# Reading a nanobody interface through its mutants

The starting design was a nanobody modelled against a bacterial DUF1820 domain-containing protein, with all three of its binding loops (CDRs) on the target. Every structure and binding effect described here came from computation, not experiment.

Target sequence: MTGKTLYRVTFLSHGKVYALYARQVESGRLWGFVEVSDLVFDIHDGLVVDPTEERLRDEFAGTRTLHLPMQSVLRVEEVEKKGPSAIRDATTGEAVVTPFPVPARPR

Starting nanobody: EVQLLESGGGEVQPGGSLRLSCAASGFTDSSGQMSWYRQAPGKQREWVSVIIANFLTFYAESVKGRFTISRDNAKNTLYLQMSSLRAEDTAVYYCAKVRLDGGIVTEYWGQGTLVTVKP

Backbone model:
Amino acid sequence: MTGKTLYRVTFLSHGKVYALYARQVESGRLWGFVEVSDLVFDIHDGLVVDPTEERLRDEFAGTRTLHLPMQSVLRVEEVEKKGPSAIRDATTGEAVVTPFPVPARPR
Amino acid sequence: EVQLLESGGGEVQPGGSLRLSCAASGFTDSSGQMSWYRQAPGKQREWVSVIIANFLTFYAESVKGRFTISRDNAKNTLYLQMSSLRAEDTAVYYCAKVRLDGGIVTEYWGQGTLVTVKP
Repeated sequence: MTGKTLYRVTFLSHGKVYALYARQVESGRLWGFVEVSDLVFDIHDGLVVDPTEERLRDEFAGTRTLHLPMQSVLRVEEVEKKGPSAIRDATTGEAVVTPFPVPARPR
Repeated sequence: EVQLLESGGGEVQPGGSLRLSCAASGFTDSSGQMSWYRQAPGKQREWVSVIIANFLTFYAESVKGRFTISRDNAKNTLYLQMSSLRAEDTAVYYCAKVRLDGGIVTEYWGQGTLVTVKP
């Protein structure tokens, strides 16, 4: 029996569009809020290979329940498998997290 | 082309009921946020209700317990069931839908449908 539902939650916060994965999404105890809990980040064999995943894990470290104003929640999808988490600028659509600089020059 | 088209408005007596519909076409995303707003004569547009997915629903305090928002994803249609209508519910009702395209958020609006609650 597959008892674990996975949601992709897309929300707007401070001019950025976040996409996170969580196992619990509910109408909140506080009127007008969506409660998102049991956040899931992609950590391969204990290593975080995606800077966006690492940033999001760090940003939400210690958060048991994320309380999002209902107007900020743009989409909730029930998904079979975790995909990439994301942060994008809400105006330009550009990714907020850049890869670690590597000296691609002077090659 | 994306389009939102409201219907179901009309005249009704106080205490009556009415069901509004909003047909959405040209959208590929049926799980995004959809909302109802209204604008009474001489007033600013106000939020009425929102549905996210099929199960996260919220209502303005002034309509809570009287209005029910729902959606039919197979028909891509949003509904507002209005009951116990009052004179202050008289307004043009607008459907709104958010589209998310590559991180860019766009909000689309219908043309509105008039609801008149007669004294």

Residues are numbered sequentially along each chain, not by an antibody scheme. CDR1 and CDR3 met at a target strand carrying Leu74 and Arg75. There the binder's Asp29 formed a salt bridge, Gln33 made backbone hydrogen bonds, and Val98, Leu100 and Val105 gathered around the leucine. CDR2 and framework residue Trp47 covered a largely hydrophobic patch that included the target's Trp31, Val34 and Met70.

Each mutant was made from, and compared with, the best design so far, called the baseline.

## Mutant 1: position 58

Isoleucine in place of Phe58, in CDR2, was predicted to weaken binding. The phenylalanine had covered the target's Gly32, Phe33, Val34 and Met70, whereas isoleucine reached only Met70. Both are hydrophobic, so the ring's breadth probably mattered.

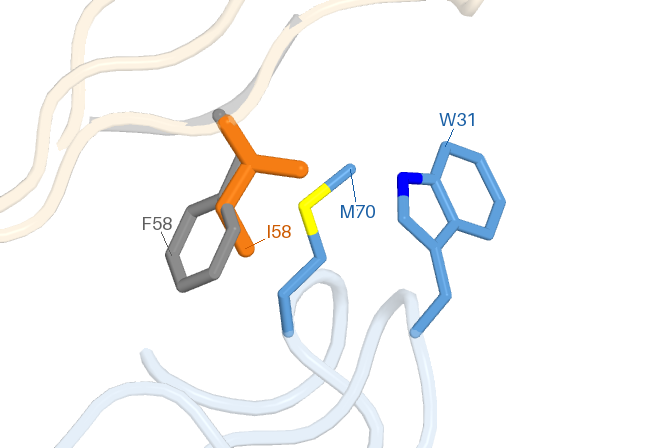
Isoleucine in place of Phe58 near target Trp31 and Met70, with the old side chain gray, the new one orange and target residues blue. Dashes in these pictures mark polar contacts in a single prediction; the text counts only contacts that most of the models share.

## Mutant 2: positions 31 and 32

Tyrosine in place of Ser31 and lysine in place of Gly32, both in CDR1, were predicted to be severely damaging. The small originals had grazed the target strand from Leu74 to Glu77. Larger side chains may not have fitted, but the mutant had no reliable pose to confirm this.

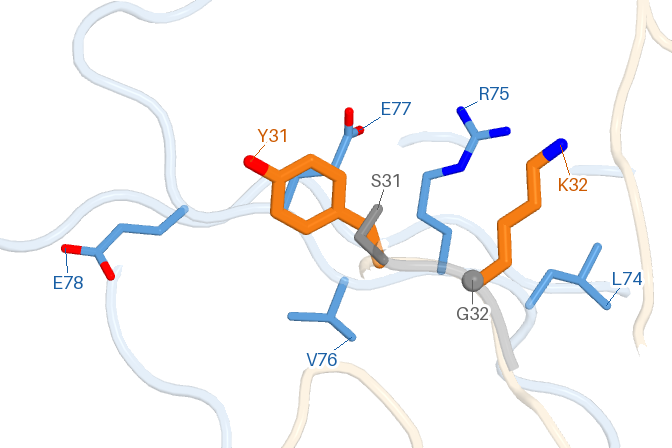
Tyrosine and lysine in place of Ser31 and Gly32, overlaid on the earlier pose beside target Leu74 through Glu78.

## Mutant 3: position 104

Aspartate in place of Ile104, in CDR3, was predicted to stabilize the complex, and this mutant became the baseline. Isoleucine had rested against the target's Thr92, while aspartate only brushed Thr91. Its neighbours, however, gained backbone hydrogen bonds: Gly103 with target Thr91, and Val105 with target Thr91 and Gly93. A polar residue may have let the two loops align more closely.

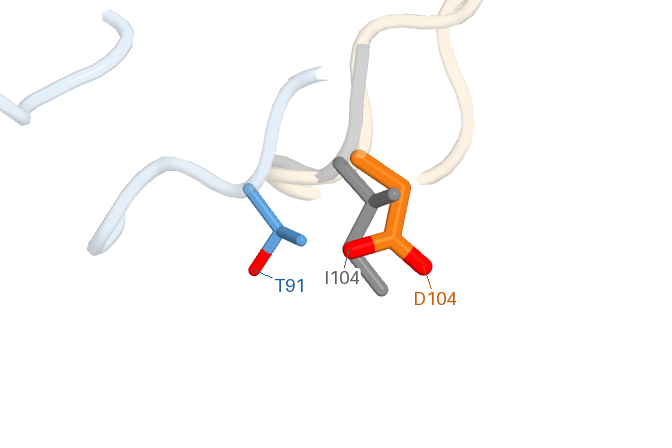
Aspartate in place of Ile104, beside target Thr91.

## Mutant 4: positions 56 and 100

Asparagine in place of Leu56 in CDR2, with tryptophan in place of Leu100 in CDR3, was predicted to weaken binding greatly. Leu56 had touched the target's Glu26 and Val34, and Leu100 its Thr10, Leu74 and Arg75. No dependable pose emerged. Lost hydrophobic contact, crowding by tryptophan, or both could have been responsible.

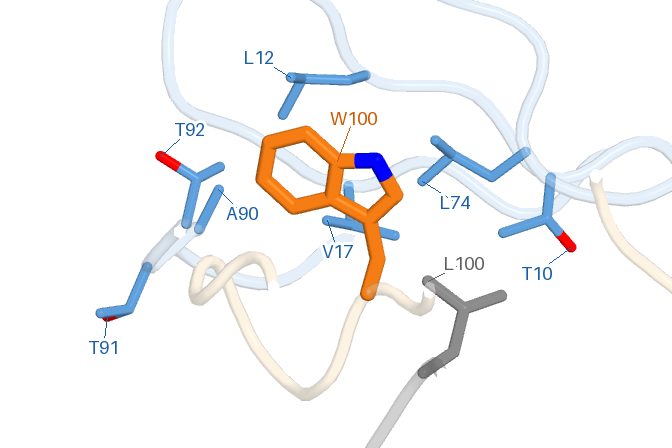
Tryptophan in place of Leu100, overlaid on the earlier pose near target Thr10, Leu12, Val17 and Leu74.

## Mutant 5: positions 56 and 103

This mutant put methionine in place of Leu56 and tryptophan in place of CDR3's Gly103, and was predicted to destabilize the complex sharply. Methionine kept leucine's partners and added the target's Val25 and Ser27. Tryptophan reached target Val17, Ala19, Ala86 and Arg88, but glycine's backbone bond to Thr91 vanished and the binder shifted. The extra side-chain contact apparently could not make up for a displaced CDR3.

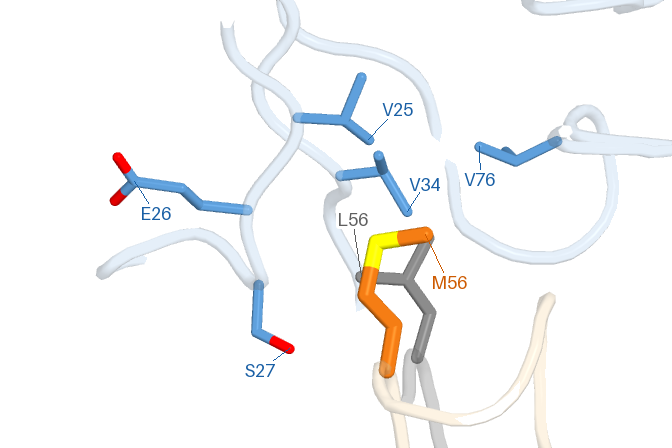
Methionine in place of Leu56, among target Val25, Glu26, Ser27, Val34 and Val76.

## Mutant 6: positions 58 and 106

Combining isoleucine in place of Phe58 with phenylalanine in place of CDR3's Thr106 was predicted to be highly damaging. Position 58 again held only the target's Met70. Thr106 had lain against target Glu94, but its replacement found no lasting partner, and the pose moved. The missing ring at 58 probably contributed, as in mutant 1.

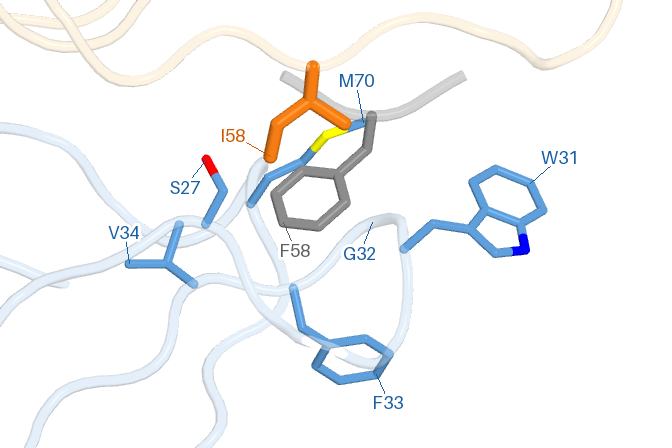
Isoleucine in place of Phe58, near target Gly32, Phe33, Val34 and Met70.

## Mutant 7: positions 100 and 107

Valine in place of Leu100 and isoleucine in place of Glu107, both in CDR3, were predicted to strengthen binding, and they joined Asp104 in the baseline. Valine kept contact with the target's Thr10, Leu74 and Arg75, and its backbone gained a hydrogen bond to Arg75.

Glu107 had made backbone bonds with target Gly93 and Ala95, but sat near the similarly charged Glu94. Isoleucine gave up those bonds and settled against target Val96. Relief of charge repulsion plausibly helped, although neither mutation was tested alone.

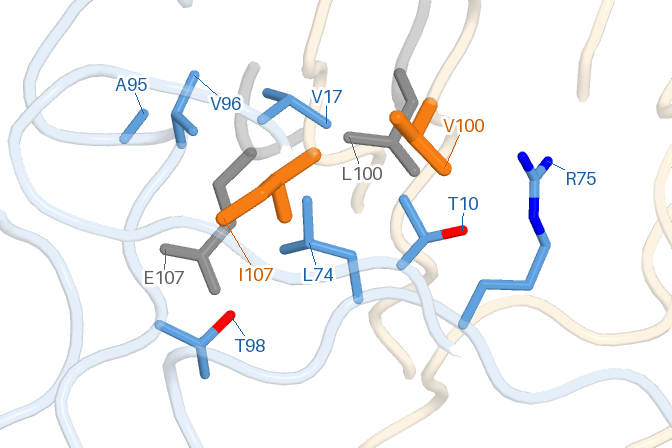
Valine and isoleucine in place of Leu100 and Glu107, with target Thr10, Leu74, Arg75 and Val96.

## Mutant 8: positions 55 and 107

With methionine in place of CDR2's Phe55 and proline in place of Ile107, binding was predicted to weaken drastically. Phe55 had touched the target's Tyr7 and Val25, and methionine kept only Tyr7. Proline lost the contact with target Val96, and the binder changed position. Proline's rigid backbone, which cannot donate a hydrogen bond, may have compounded the loss of the ring.

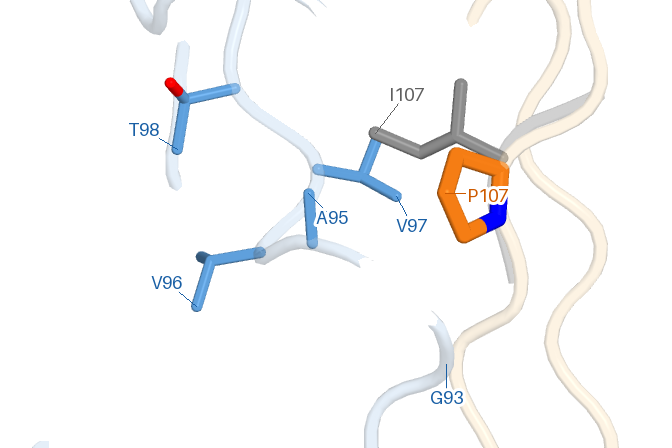
Proline in place of Ile107, near target Gly93 and Ala95 through Thr98.

## Mutant 9: positions 56 and 107

Glycine in place of both Leu56 and Ile107 was predicted to destabilize the complex severely. It removed the side chains that had met the target's Glu26, Val34 and Val96, and no convincing pose remained. Added loop flexibility may also have been costly.

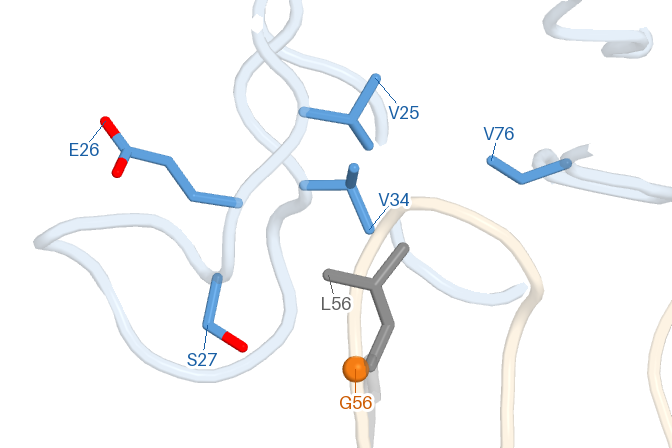
Glycine in place of Leu56, overlaid on the earlier pose near target Glu26 and Val34.

## Mutant 10: position 107

Tyrosine in place of Ile107 was predicted to be tolerated, with no clear change, so isoleucine stayed. Tyrosine traded contact with the target's Val96 for backbone bonds to Gly93 and Ala95. Glutamate had made those bonds too, suggesting that any drawback it had lay in its charge.

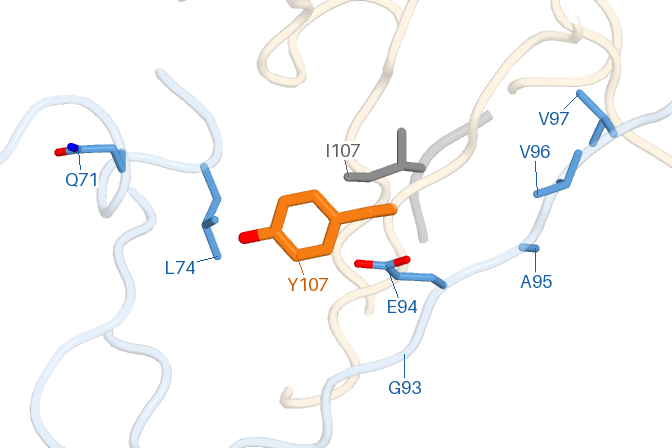
Tyrosine in place of Ile107, alongside target Gly93 through Val97.

## Mutant 11: position 32

Serine in place of Gly32 was predicted to be neutral and was not carried forward. Both residues only skimmed the target's Leu74 and Arg75, though the binder's Ser31 picked up contact with target Glu77. There seemed to be room for a small side chain, but little to gain.

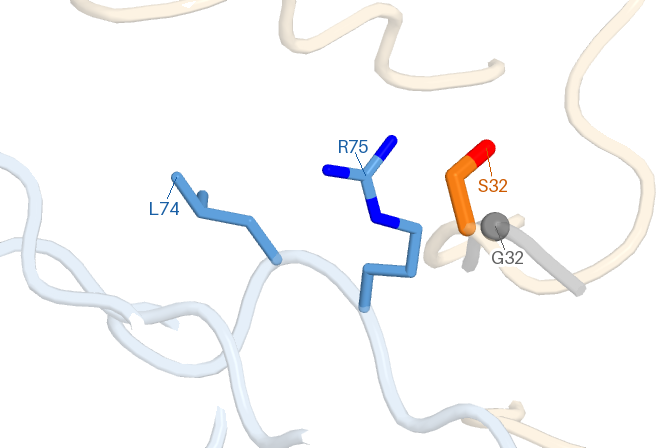
Serine in place of Gly32, beside target Leu74 and Arg75.

## Mutant 12: positions 101 and 104

In CDR3, serine in place of Asp101 and leucine in place of Asp104 were predicted to be damaging. Position 101 had no consistent target contact before or after. Leucine leaned on the target's Thr91 but lost the hydrogen bond that Asp104 made to it in this baseline. That fits a polar preference at 104, although an indirect effect from 101 remains possible.

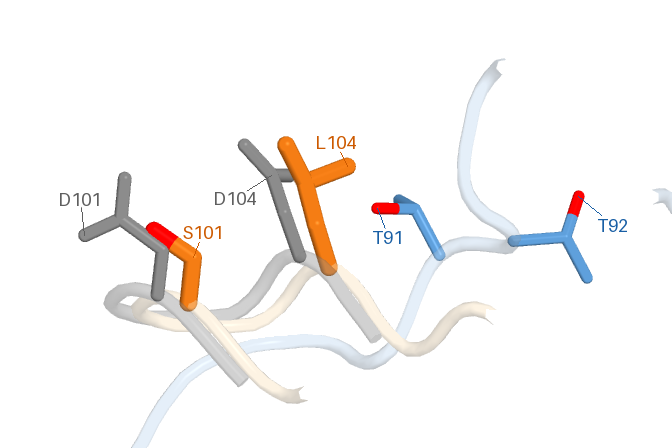
Serine and leucine in place of Asp101 and Asp104, with target Thr91 and Thr92.

## Mutant 13: positions 33 and 100

Methionine in place of CDR1's Gln33, paired with histidine in place of Val100, was predicted to weaken binding greatly. Both originals had pressed against the target's Leu74, with Gln33 also bonding to the backbone of Val73 and Leu74. The mutant could not be placed reliably. Methionine's lack of a side-chain hydrogen bond donor and histidine's bulk are both possible causes.

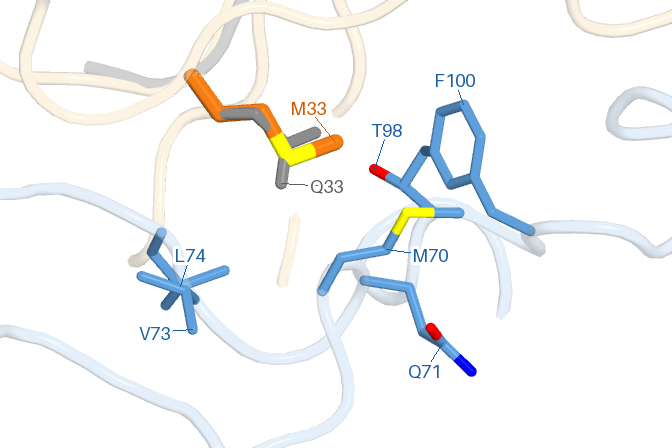
Methionine in place of Gln33, overlaid on the earlier pose near target Met70, Gln71, Val73 and Leu74.

## Mutant 14: positions 29 and 35

Two CDR1 mutations, glutamate in place of Asp29 and valine in place of Ser35, were predicted to destabilize the complex. Glutamate kept the negative charge but lost the salt bridge to the target's Arg75, perhaps because its extra length spoiled the geometry. Valine lost serine's faint contact with target Phe100.

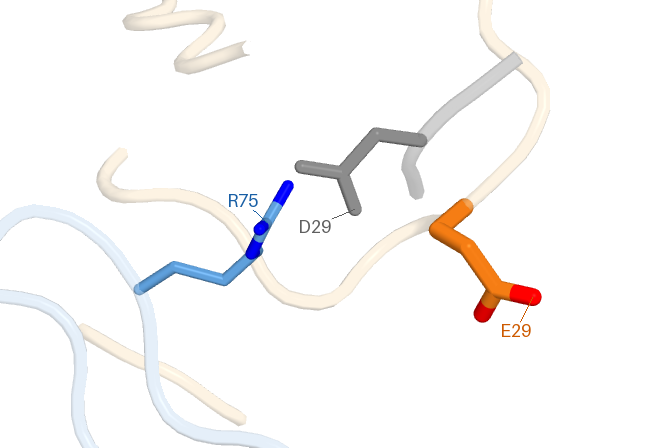
Glutamate in place of Asp29, with target Arg75.

## Mutant 15: position 29

Tyrosine in place of Asp29 was predicted to weaken binding. The salt bridge to the target's Arg75 disappeared, and the ring found no steady contact in return. As a single mutation, this gave cleaner evidence that the charge pair mattered.

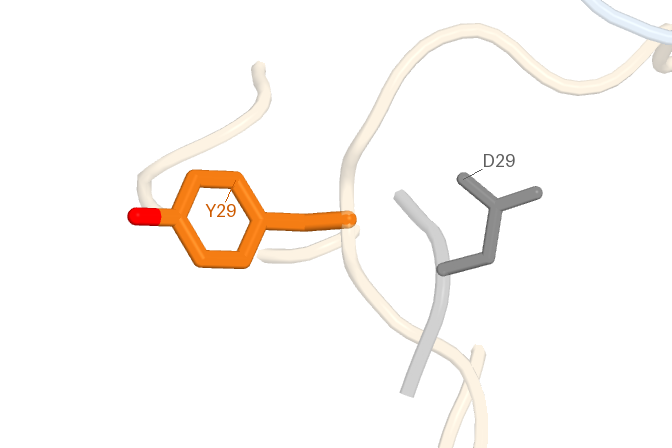
Tyrosine in place of Asp29, with no target residue close enough to draw.

## Mutant 16: position 33

Arginine in place of Gln33 was predicted to be tolerated, leaving the baseline unchanged. It preserved glutamine's contacts with the target's Val73 and Leu74 and added hydrogen bonds to the backbone of Met70 and Gln71. The contacts do not explain why this brought no clear gain.

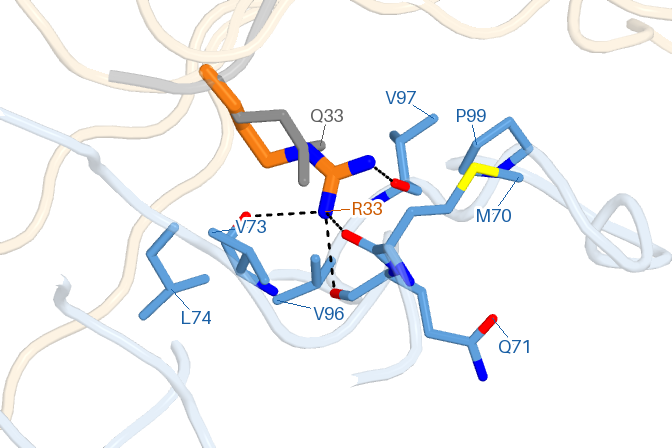
Arginine in place of Gln33, near target Met70, Gln71, Val73 and Leu74.

## The best design

Mutant 7 was the best overall, carrying Val100, Asp104 and Ile107 in CDR3. Together, these mutations were predicted to strengthen binding greatly over the start, and the interface was modelled with confidence.

Final nanobody: EVQLLESGGGEVQPGGSLRLSCAASGFTDSSGQMSWYRQAPGKQREWVSVIIANFLTFYAESVKGRFTISRDNAKNTLYLQMSSLRAEDTAVYYCAKVRVDGGDVTIYWGQGTLVTVKP

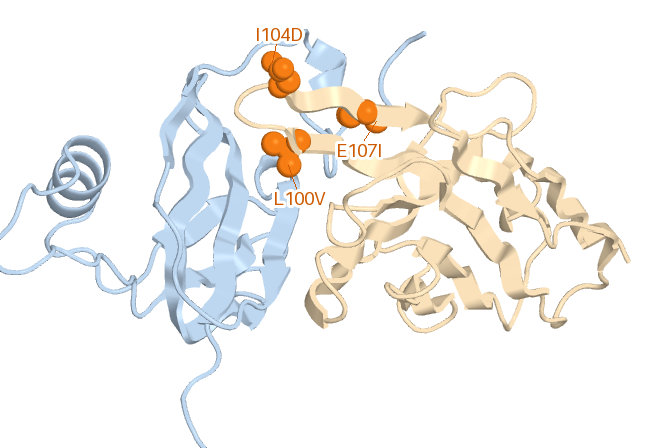
The final complex, with the target pale blue, the binder pale orange and side chains that differ from the start as orange spheres.

## What this target wants

At the target's Leu74 and Arg75, the predictions favor a binder with aspartate at 29, a hydrogen bond donor such as glutamine or arginine at 33, and a compact hydrophobic residue at 100. Over the target's Val34 and Met70, they favor phenylalanine's broad ring at 58. Keeping the binder's Phe55 and Leu56 also looks sensible, although these were changed only alongside other positions.

Along the target stretch from Thr91 to Val96, the predictions favor glycine at binder position 103, aspartate at 104, and an uncharged residue such as isoleucine or tyrosine at 107.

They argue most directly against losing the salt bridge at 29 or the ring at 58. Paired mutations also caution against bulk at 31, 32, 100 and 103, and against proline or glycine at 107. Added contacts alone did not ensure stronger predicted binding.